Target: Sigma-70, region 4

Target sequence: MDQNEKEEKRKAWVRFRVMDVLRNHDQEARVIESQIAAERAALAEDLKEILESAFPSSQLSDAGVRVQSSPDPDARMVNMVTRTEKRRNTADRRIGALERQAQQIEDVLSAILDMDSQSKCVLLALYYPFRSYKEAAGFLHMAKATIYRQRKTALDSLFSTMYKSDSFR

Starting minibinder: SGKFLEQAGEKVAAQLRASGDNPSYQKYAKQIEAAIKKKDFKAIEKLMLDVAEETEDDEFSATIFELLDKAYKLDKL

Predicted complex (target, then binder):
């Protein structure tokens, strides 16, 4: 793939991701918070199971299966530490990906807040929260056609800013 | 794109003509149809925005803005 094709694909992805953020940022932020909480809860549960498998002296499941570990106490400890580190690393990677998505949401809003007053007001009125052109026109005391034209200019500037940002690389 | 804008203009003109004997709507429909014939994309957009601003039909106005967004790839469709 040549450099021009890579640039066009990345520009299209940035454009798509920015519009997705603008339309869905409130819901996506809540989903990210829930997914981080769920991963932390799953981590805690998995670590508990790893610990119980390392020390089987009193733990039986409802199915009556006793977890058997290595007979060597040192090998049992090393196995528990290795499984624990692997599970924590998996959780860290999943949470890190979610935090990058949250950073993109924050960076879009930060970029909007740094715009000139008219661009900022138009994008905030349309997307924070999401409003129809009629609702935004009433809020801003502007014609719908003027809002549409200002939105195009503001979005082109926003796409350019996000293209250069670290969180969208 | 030009093709999406021509298609959008055709839909808006058809709805204007179907809205009965409103002289303003019939004038806009003729102007949009003429702009499509000339492939005057700036005129098509301007006329669609004028209609969207002047109509009292909120659903029609919203439909016009949806069509314009699709023509300029500001929709995820």
């Amino acid at each position: 793939m040549d450099q021009n094709e890579k640039e066009e694909k990345r520009k299209a992805w940035v454009r798509f991701r920015v519009m997705d953020v603008l339309r869905n940022h409130d819901q996506e932020a809540r989903v990210i918070e829930s997914q981080i909480a769920a991963e932390r809860a799953a981590l805690a549960e998995d670590l508990k199971e790893i610990l119980e498998s390392a020390f089987p002296s009193s733990q039986l499941s409802d199915a009556g299966v006793r977890v058997q570990s290595s007979p060597d106490p040192d090998a049992r400890m090393v196995n528990m530490v290795t499984r624990t580190e692997k599970r924590r690393n998996t959780a860290d990677r999943r949470i890190g990906a979610l935090e990058r998505q949250a950073q993109q949401i924050e960076d879009v809003l930060s970029a909007i807040l740094d715009m000139d007053s008219q661009s900022k007001c138009v994008l905030l009125a349309l997307y924070y929260p999401f409003r129809s052109y009629k609702e935004a026109a009433g809020f801003l005391h502007m014609a719908k056609a003027t809002i549409y034209r200002q939105r195009k200019t503001a979005l082109d500037s926003l796409f350019s800013t996000m293209y250069k940002s670290d969180s969208f690389r | 794109s030009g093709k999406f804008l021509e298609q959008a203009g055709e839909k808006v003109a058809a709805q204007l003509r179907a809205s009965g004997d409103n002289p303003s709507y019939q004038k806009y429909a003729k102007q949009i149809e003429a702009a499509i014939k000339k492939k005057d994309f700036k005129a098509i957009e301007k006329l669609m925005l004028d209609v969207a601003e002047e109509t009292e039909d909120d659903e029609f106005s919203a439909t016009i803005f949806e069509l314009l967004d699709k023509a300029y790839k500001l929709d995820k469709l």

All structures and binding effects described here are computed predictions, not laboratory measurements.

## Candidate 1: D69E

Binder D69, on helix 4, forms a salt bridge with target R151. With D69E, predicted affinity improves, and this candidate becomes the incumbent. The glutamate keeps the bridge, packs against target Y133 and R151, and hydrogen-bonds to Y133. Its extra reach probably helps, though the pose also shifts, bringing binder Y72 and K76 to target D156.

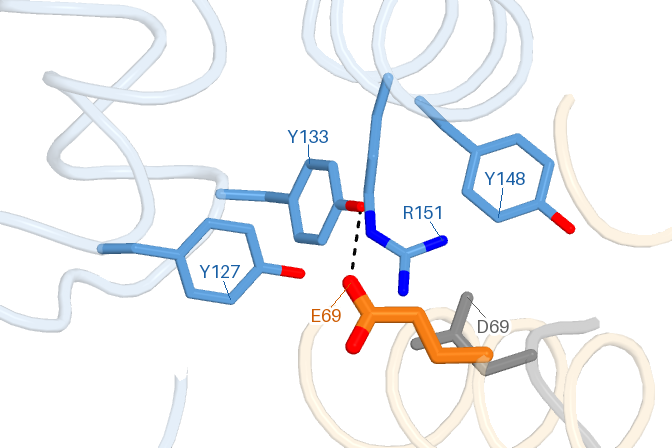
D69E beside target Y127, Y133, Y148 and R151, with the old side chain gray, the new one orange and target residues blue. The close-ups each come from a single predicted structure, whose polar contacts are dashed; some don't hold up in repeat predictions, and the text doesn't count them.

## Candidate 2: F65Y

Binder F65, on helix 4, lies against target Y133, K144 and Y148. Carrying F65Y, the binder is predicted to bind far more weakly than the incumbent. No reliable pose emerges; the site may have no room or partner for the added hydroxyl.

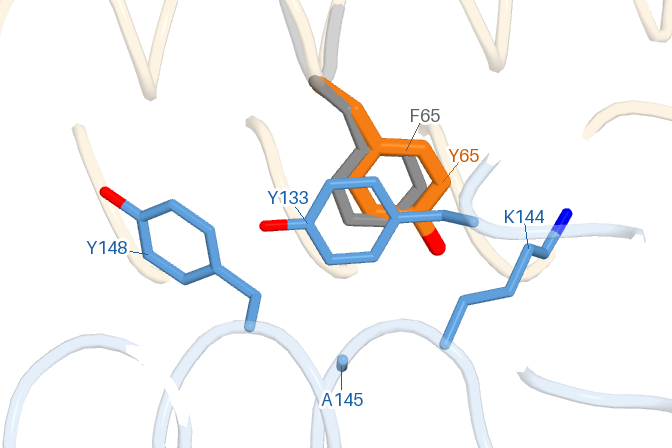
F65Y overlaid on the incumbent's pose, with target Y133, K144, A145 and Y148.

## Candidate 3: Y72D

Binder Y72, on helix 4, touches target K152 and hydrogen-bonds to target D156. Modelled binding after Y72D is better than the incumbent's, and the substitution stays. The aspartate loses the hydrogen bond but still touches K152, and its negative charge plausibly suits this basic patch.

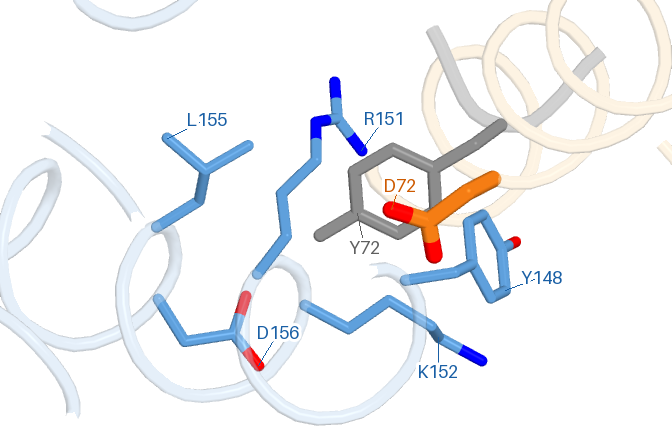
Y72D with target Y148, R151, K152, L155 and D156.

## Candidate 4: D58Q

Binder D58, on helix 4, rests against target K134 in a salt bridge. With D58Q, predicted affinity falls sharply. The binder cannot be placed with confidence, which suggests that a neutral amide cannot stand in for this charge.

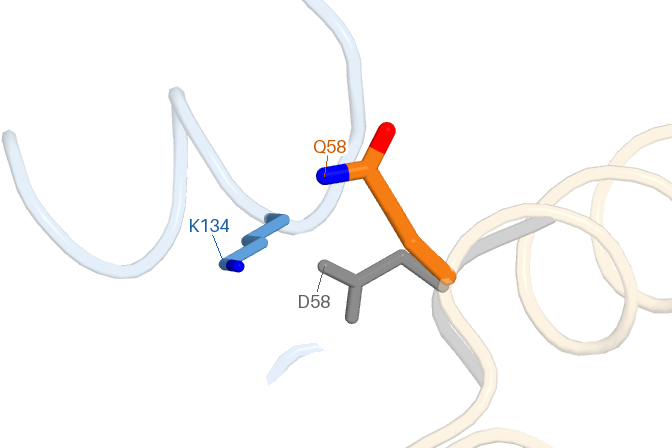
D58Q overlaid on the incumbent's pose, with target K134.

## Candidate 5: K46N

Binder K46, on helix 3, has no consistent contact with the target. Carrying K46N, the binder forms a stronger predicted interaction and becomes the incumbent. The asparagine hydrogen-bonds to target R149, and removing a positive charge near that arginine may also help.

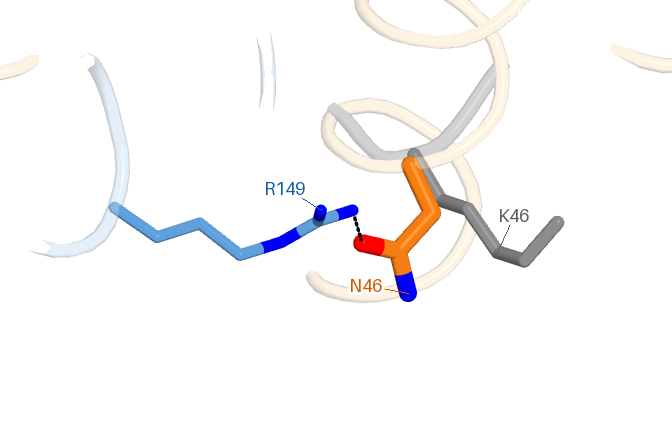
K46N with target R149.

## Candidate 6: E45K

Binder E45, on helix 3, makes a salt bridge with target K152. Computed binding after E45K is far worse than the incumbent's. There is no dependable pose to inspect, but the reversed charge presumably turns attraction into repulsion.

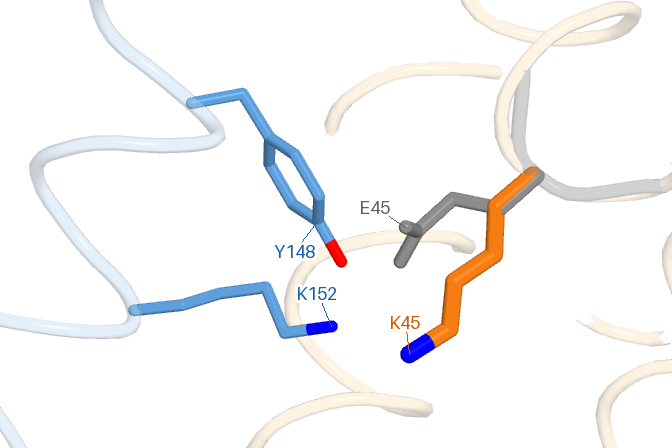
E45K overlaid on the incumbent's pose, with target Y148 and K152.

## Candidate 7: D72E

In the incumbent, binder D72 now forms a salt bridge with target K152. With D72E, predicted affinity is about the same, so the aspartate stays. The longer acid pairs with target R151 instead, while binder L68 loses its backbone hydrogen bond to target Y148. The changes appear to balance out.

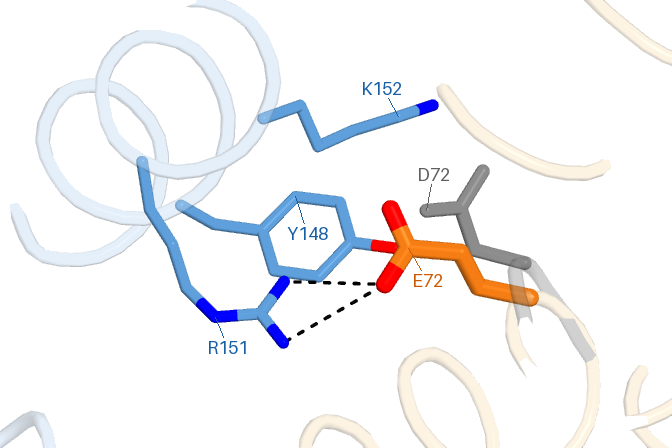
D72E with target Y148, R151 and K152.

## Candidate 8: L68Y

Binder L68, on helix 4, meets target Y148 through packing and a backbone hydrogen bond. Carrying L68Y, the binder is expected to bind much more weakly than the incumbent. Its placement is uncertain; the larger ring may crowd Y148.

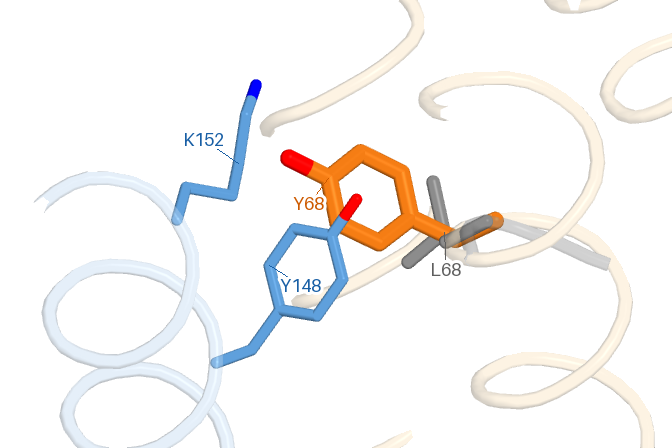
L68Y overlaid on the incumbent's pose, with target Y148 and K152.

## Candidate 9: E69V

Binder E69 touches target Y133, Y148 and R151, with a hydrogen bond to Y133 and a salt bridge to R151. Predicted binding after E69V is far worse than the incumbent's. No trustworthy pose results, probably because a short, nonpolar valine can supply neither polar contact.

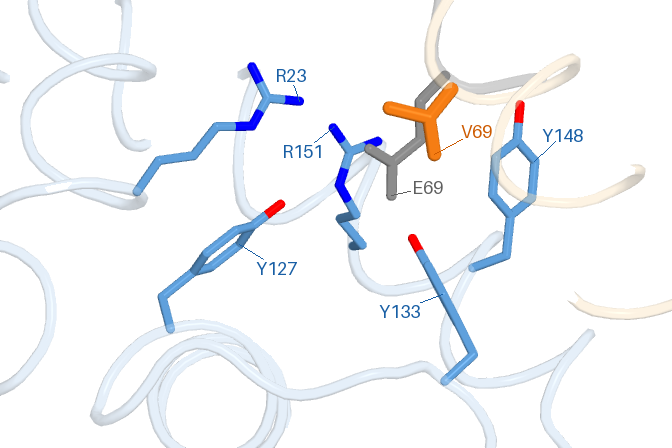
E69V with target R23, Y127, Y133, Y148 and R151.

## Candidate 10: D72N and K73F

Binder D72 pairs with target K152, while its helix 4 neighbour K73 has no stable target partner. With D72N and K73F together, predicted affinity improves, and both carry forward. N72 touches K152 without the salt bridge, and F73 packs against target R15, F16 and M19. Binder L77 also reaches F16, while binder E53 loses contact with target A143. The new hydrophobic packing is a plausible explanation, but neither substitution is tested alone.

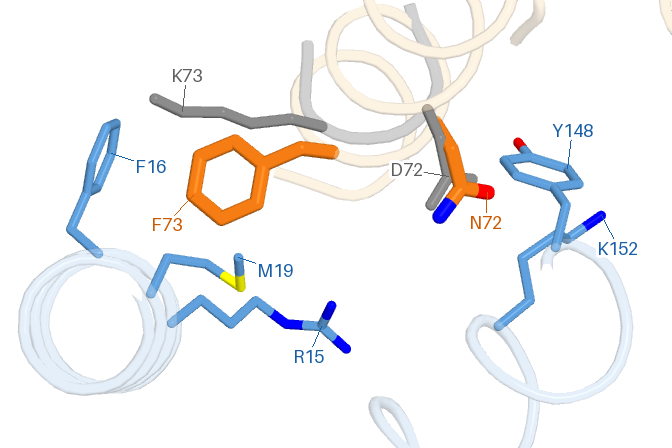
D72N and K73F with target R15, F16, M19, Y148 and K152.

## Candidate 11: E53R

Binder E53, on helix 3, touches target K144 and hydrogen-bonds to the target backbone at K144 and A145. Carrying E53R, the binder has a far weaker modelled interaction than the incumbent. The arginine finds no lasting contact. Among other rearrangements, binder A52 and L68 lose their backbone hydrogen bonds, while binder E45 and N72 gain hydrogen bonds to target Y148. The backbone at the start of this target helix likely needs an acceptor, which arginine's side chain lacks.

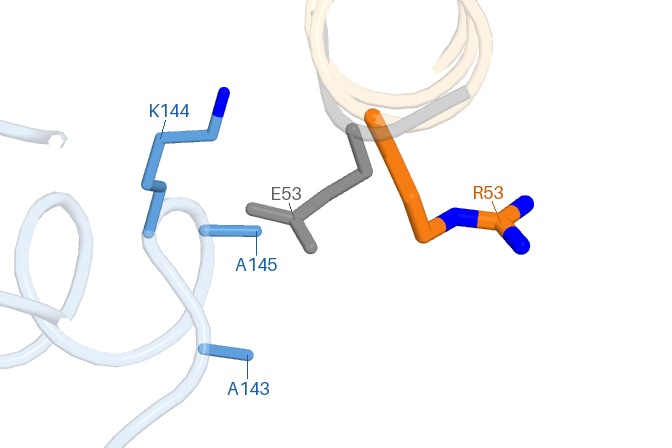
E53R with target A143, K144 and A145.

## Candidate 12: E53D and E69Y

Binder E53 holds the target backbone at K144 and A145, and binder E69 engages target Y133, Y148 and R151. Predicted binding after E53D and E69Y is far worse than the incumbent's. The pose is unresolved. Losing the R151 salt bridge could be responsible, but this candidate alone cannot separate the substitutions.

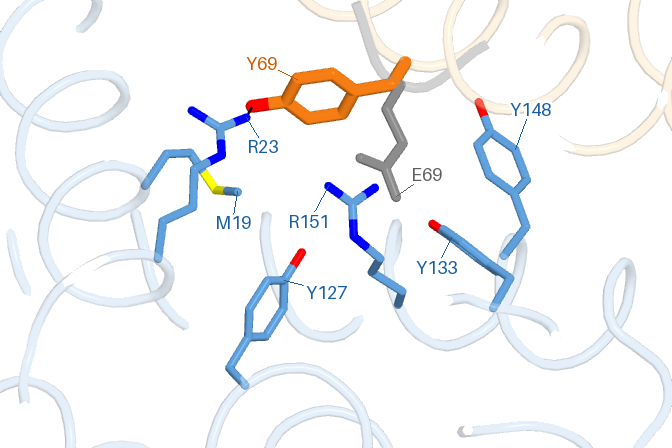
E69Y with target M19, R23, Y127, Y133, Y148 and R151.

## Candidate 13: L68I

Binder L68 contacts target Y148 through packing and its backbone hydrogen bond. With L68I, computed affinity drops steeply. Isoleucine still touches Y148, but that bond disappears, and binder E45 and N72 bond to Y148 instead. Binder L49, N72 and L77 each lose a packing contact, and binder K76 approaches the like-charged target R15. Branching close to the backbone may disturb the wider fit.

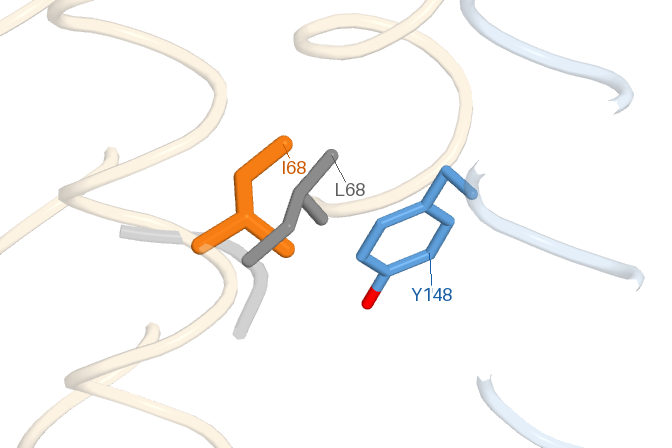
L68I with target Y148.

## Candidate 14: F65L

Binder F65 sits among target Y133, K144 and Y148. Carrying F65L, the binder roughly matches the incumbent in predicted binding, and phenylalanine is retained. Leucine touches the same residues, and binder E53 regains contact with target A143. Nonpolar packing seems to matter more here than aromaticity.

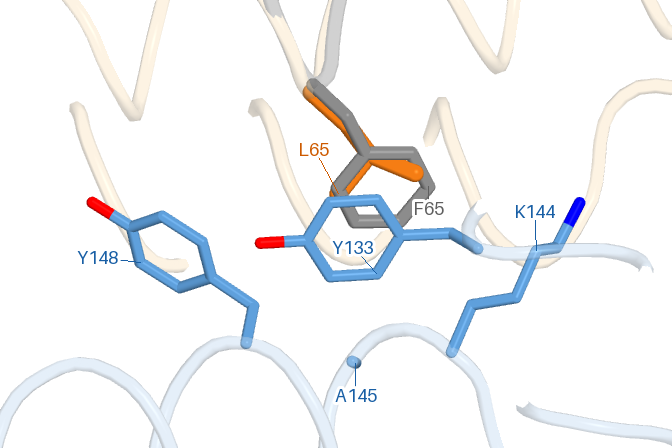
F65L with target Y133, K144, A145 and Y148.

## Candidate 15: F65Q

The same binder phenylalanine, against target Y133, K144 and Y148, becomes glutamine. Modelled binding after F65Q is far worse than the incumbent's. No convincing pose is found. Taken with the tyrosine and leucine results, this suggests that the site tolerates polar groups poorly.

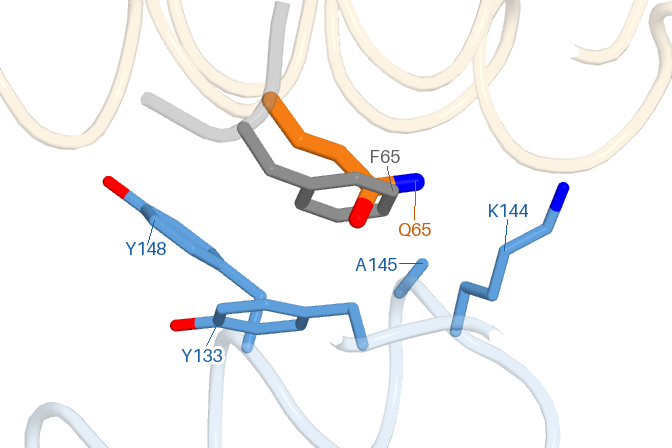
F65Q with target Y133, K144, A145 and Y148.

## Candidate 16: E53Q

Binder E53 accepts hydrogen bonds from the backbone of target K144 and A145. With E53Q, predicted affinity is essentially maintained, and the incumbent stands. Glutamine makes the same contacts, so a neutral acceptor appears sufficient.

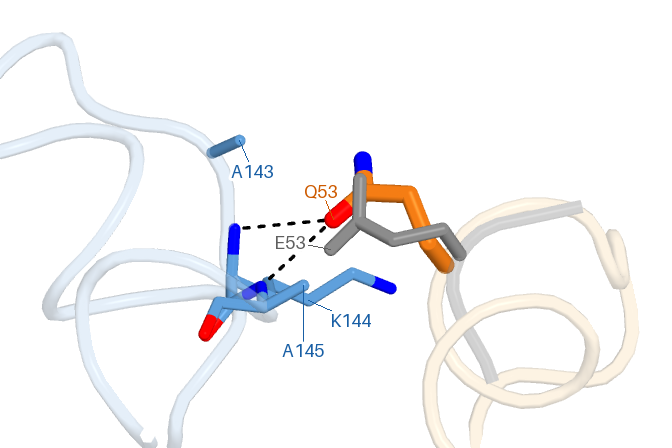
E53Q with target A143, K144 and A145.

## Candidate 17: E53D

Binder E53, bonded to that same stretch of target backbone, is shortened by one carbon. Carrying E53D alone, the binder is predicted to bind about as well as the incumbent, which stays. Aspartate keeps the hydrogen bonds and leans on target A145 instead of K144. This points to E69Y as the likely liability in candidate 12.

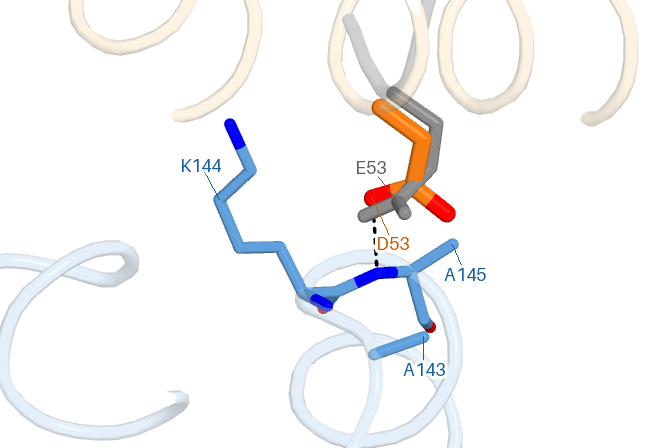
E53D with target A143, K144 and A145.

## Candidate 18: S61D

Binder S61, on helix 4, hydrogen-bonds to target K144. Expected binding after S61D is on par with the incumbent's, so serine remains. Aspartate packs against K144 and forms a salt bridge with it, while binder E69 loses contact with target Y148. That loss, or the cost of desolvating a charge, may offset the new bridge.

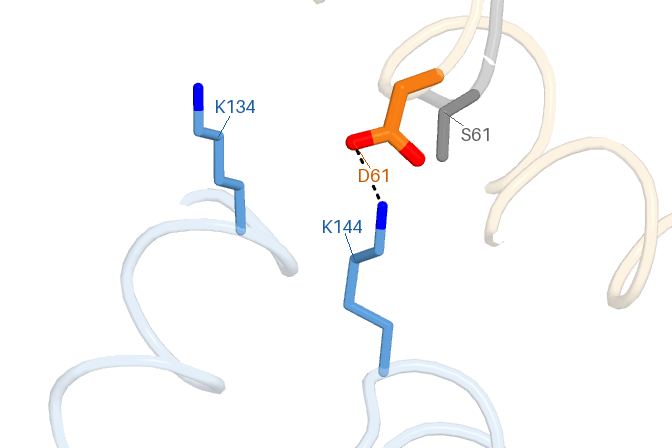
S61D with target K134 and K144.

## What the predictions favor

The best design is candidate 10, which differs from the start by K46N, D69E, Y72N and K73F and is predicted to bind far better.

Final sequence: SGKFLEQAGEKVAAQLRASGDNPSYQKYAKQIEAAIKKKDFKAIENLMLDVAEETEDDEFSATIFELLEKANFLDKL

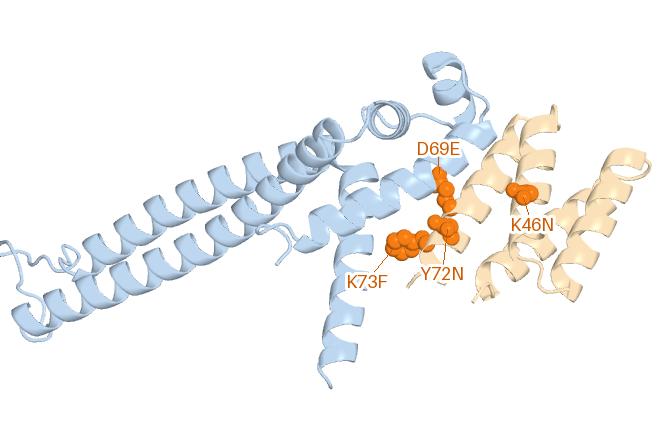
The final complex, with the target pale blue, the binder pale orange and side chains that differ from the start as orange spheres.

Binder helices 3 and 4 carry the interface. The predictions favor acids at binder positions 45, 58 and 69, facing target K152, K134 and R151 respectively, with glutamate preferred at 69. Around target Y148, they favor phenylalanine or leucine at binder position 65 and leucine at 68. Binder position 53 appears to need an acceptor for the target backbone, whether glutamate, aspartate or glutamine.

Elsewhere on the binder, asparagine suits position 46, and serine or aspartate suits 61. At 72, aspartate beats tyrosine and glutamate does about as well as aspartate. Better still is N72 combined with F73, which reaches target F16 and M19.

The binder changes to avoid, by these predictions, are positive charge at 45 or 53, loss of the acid at 58 or 69, polar groups at 65, and tyrosine or isoleucine at 68.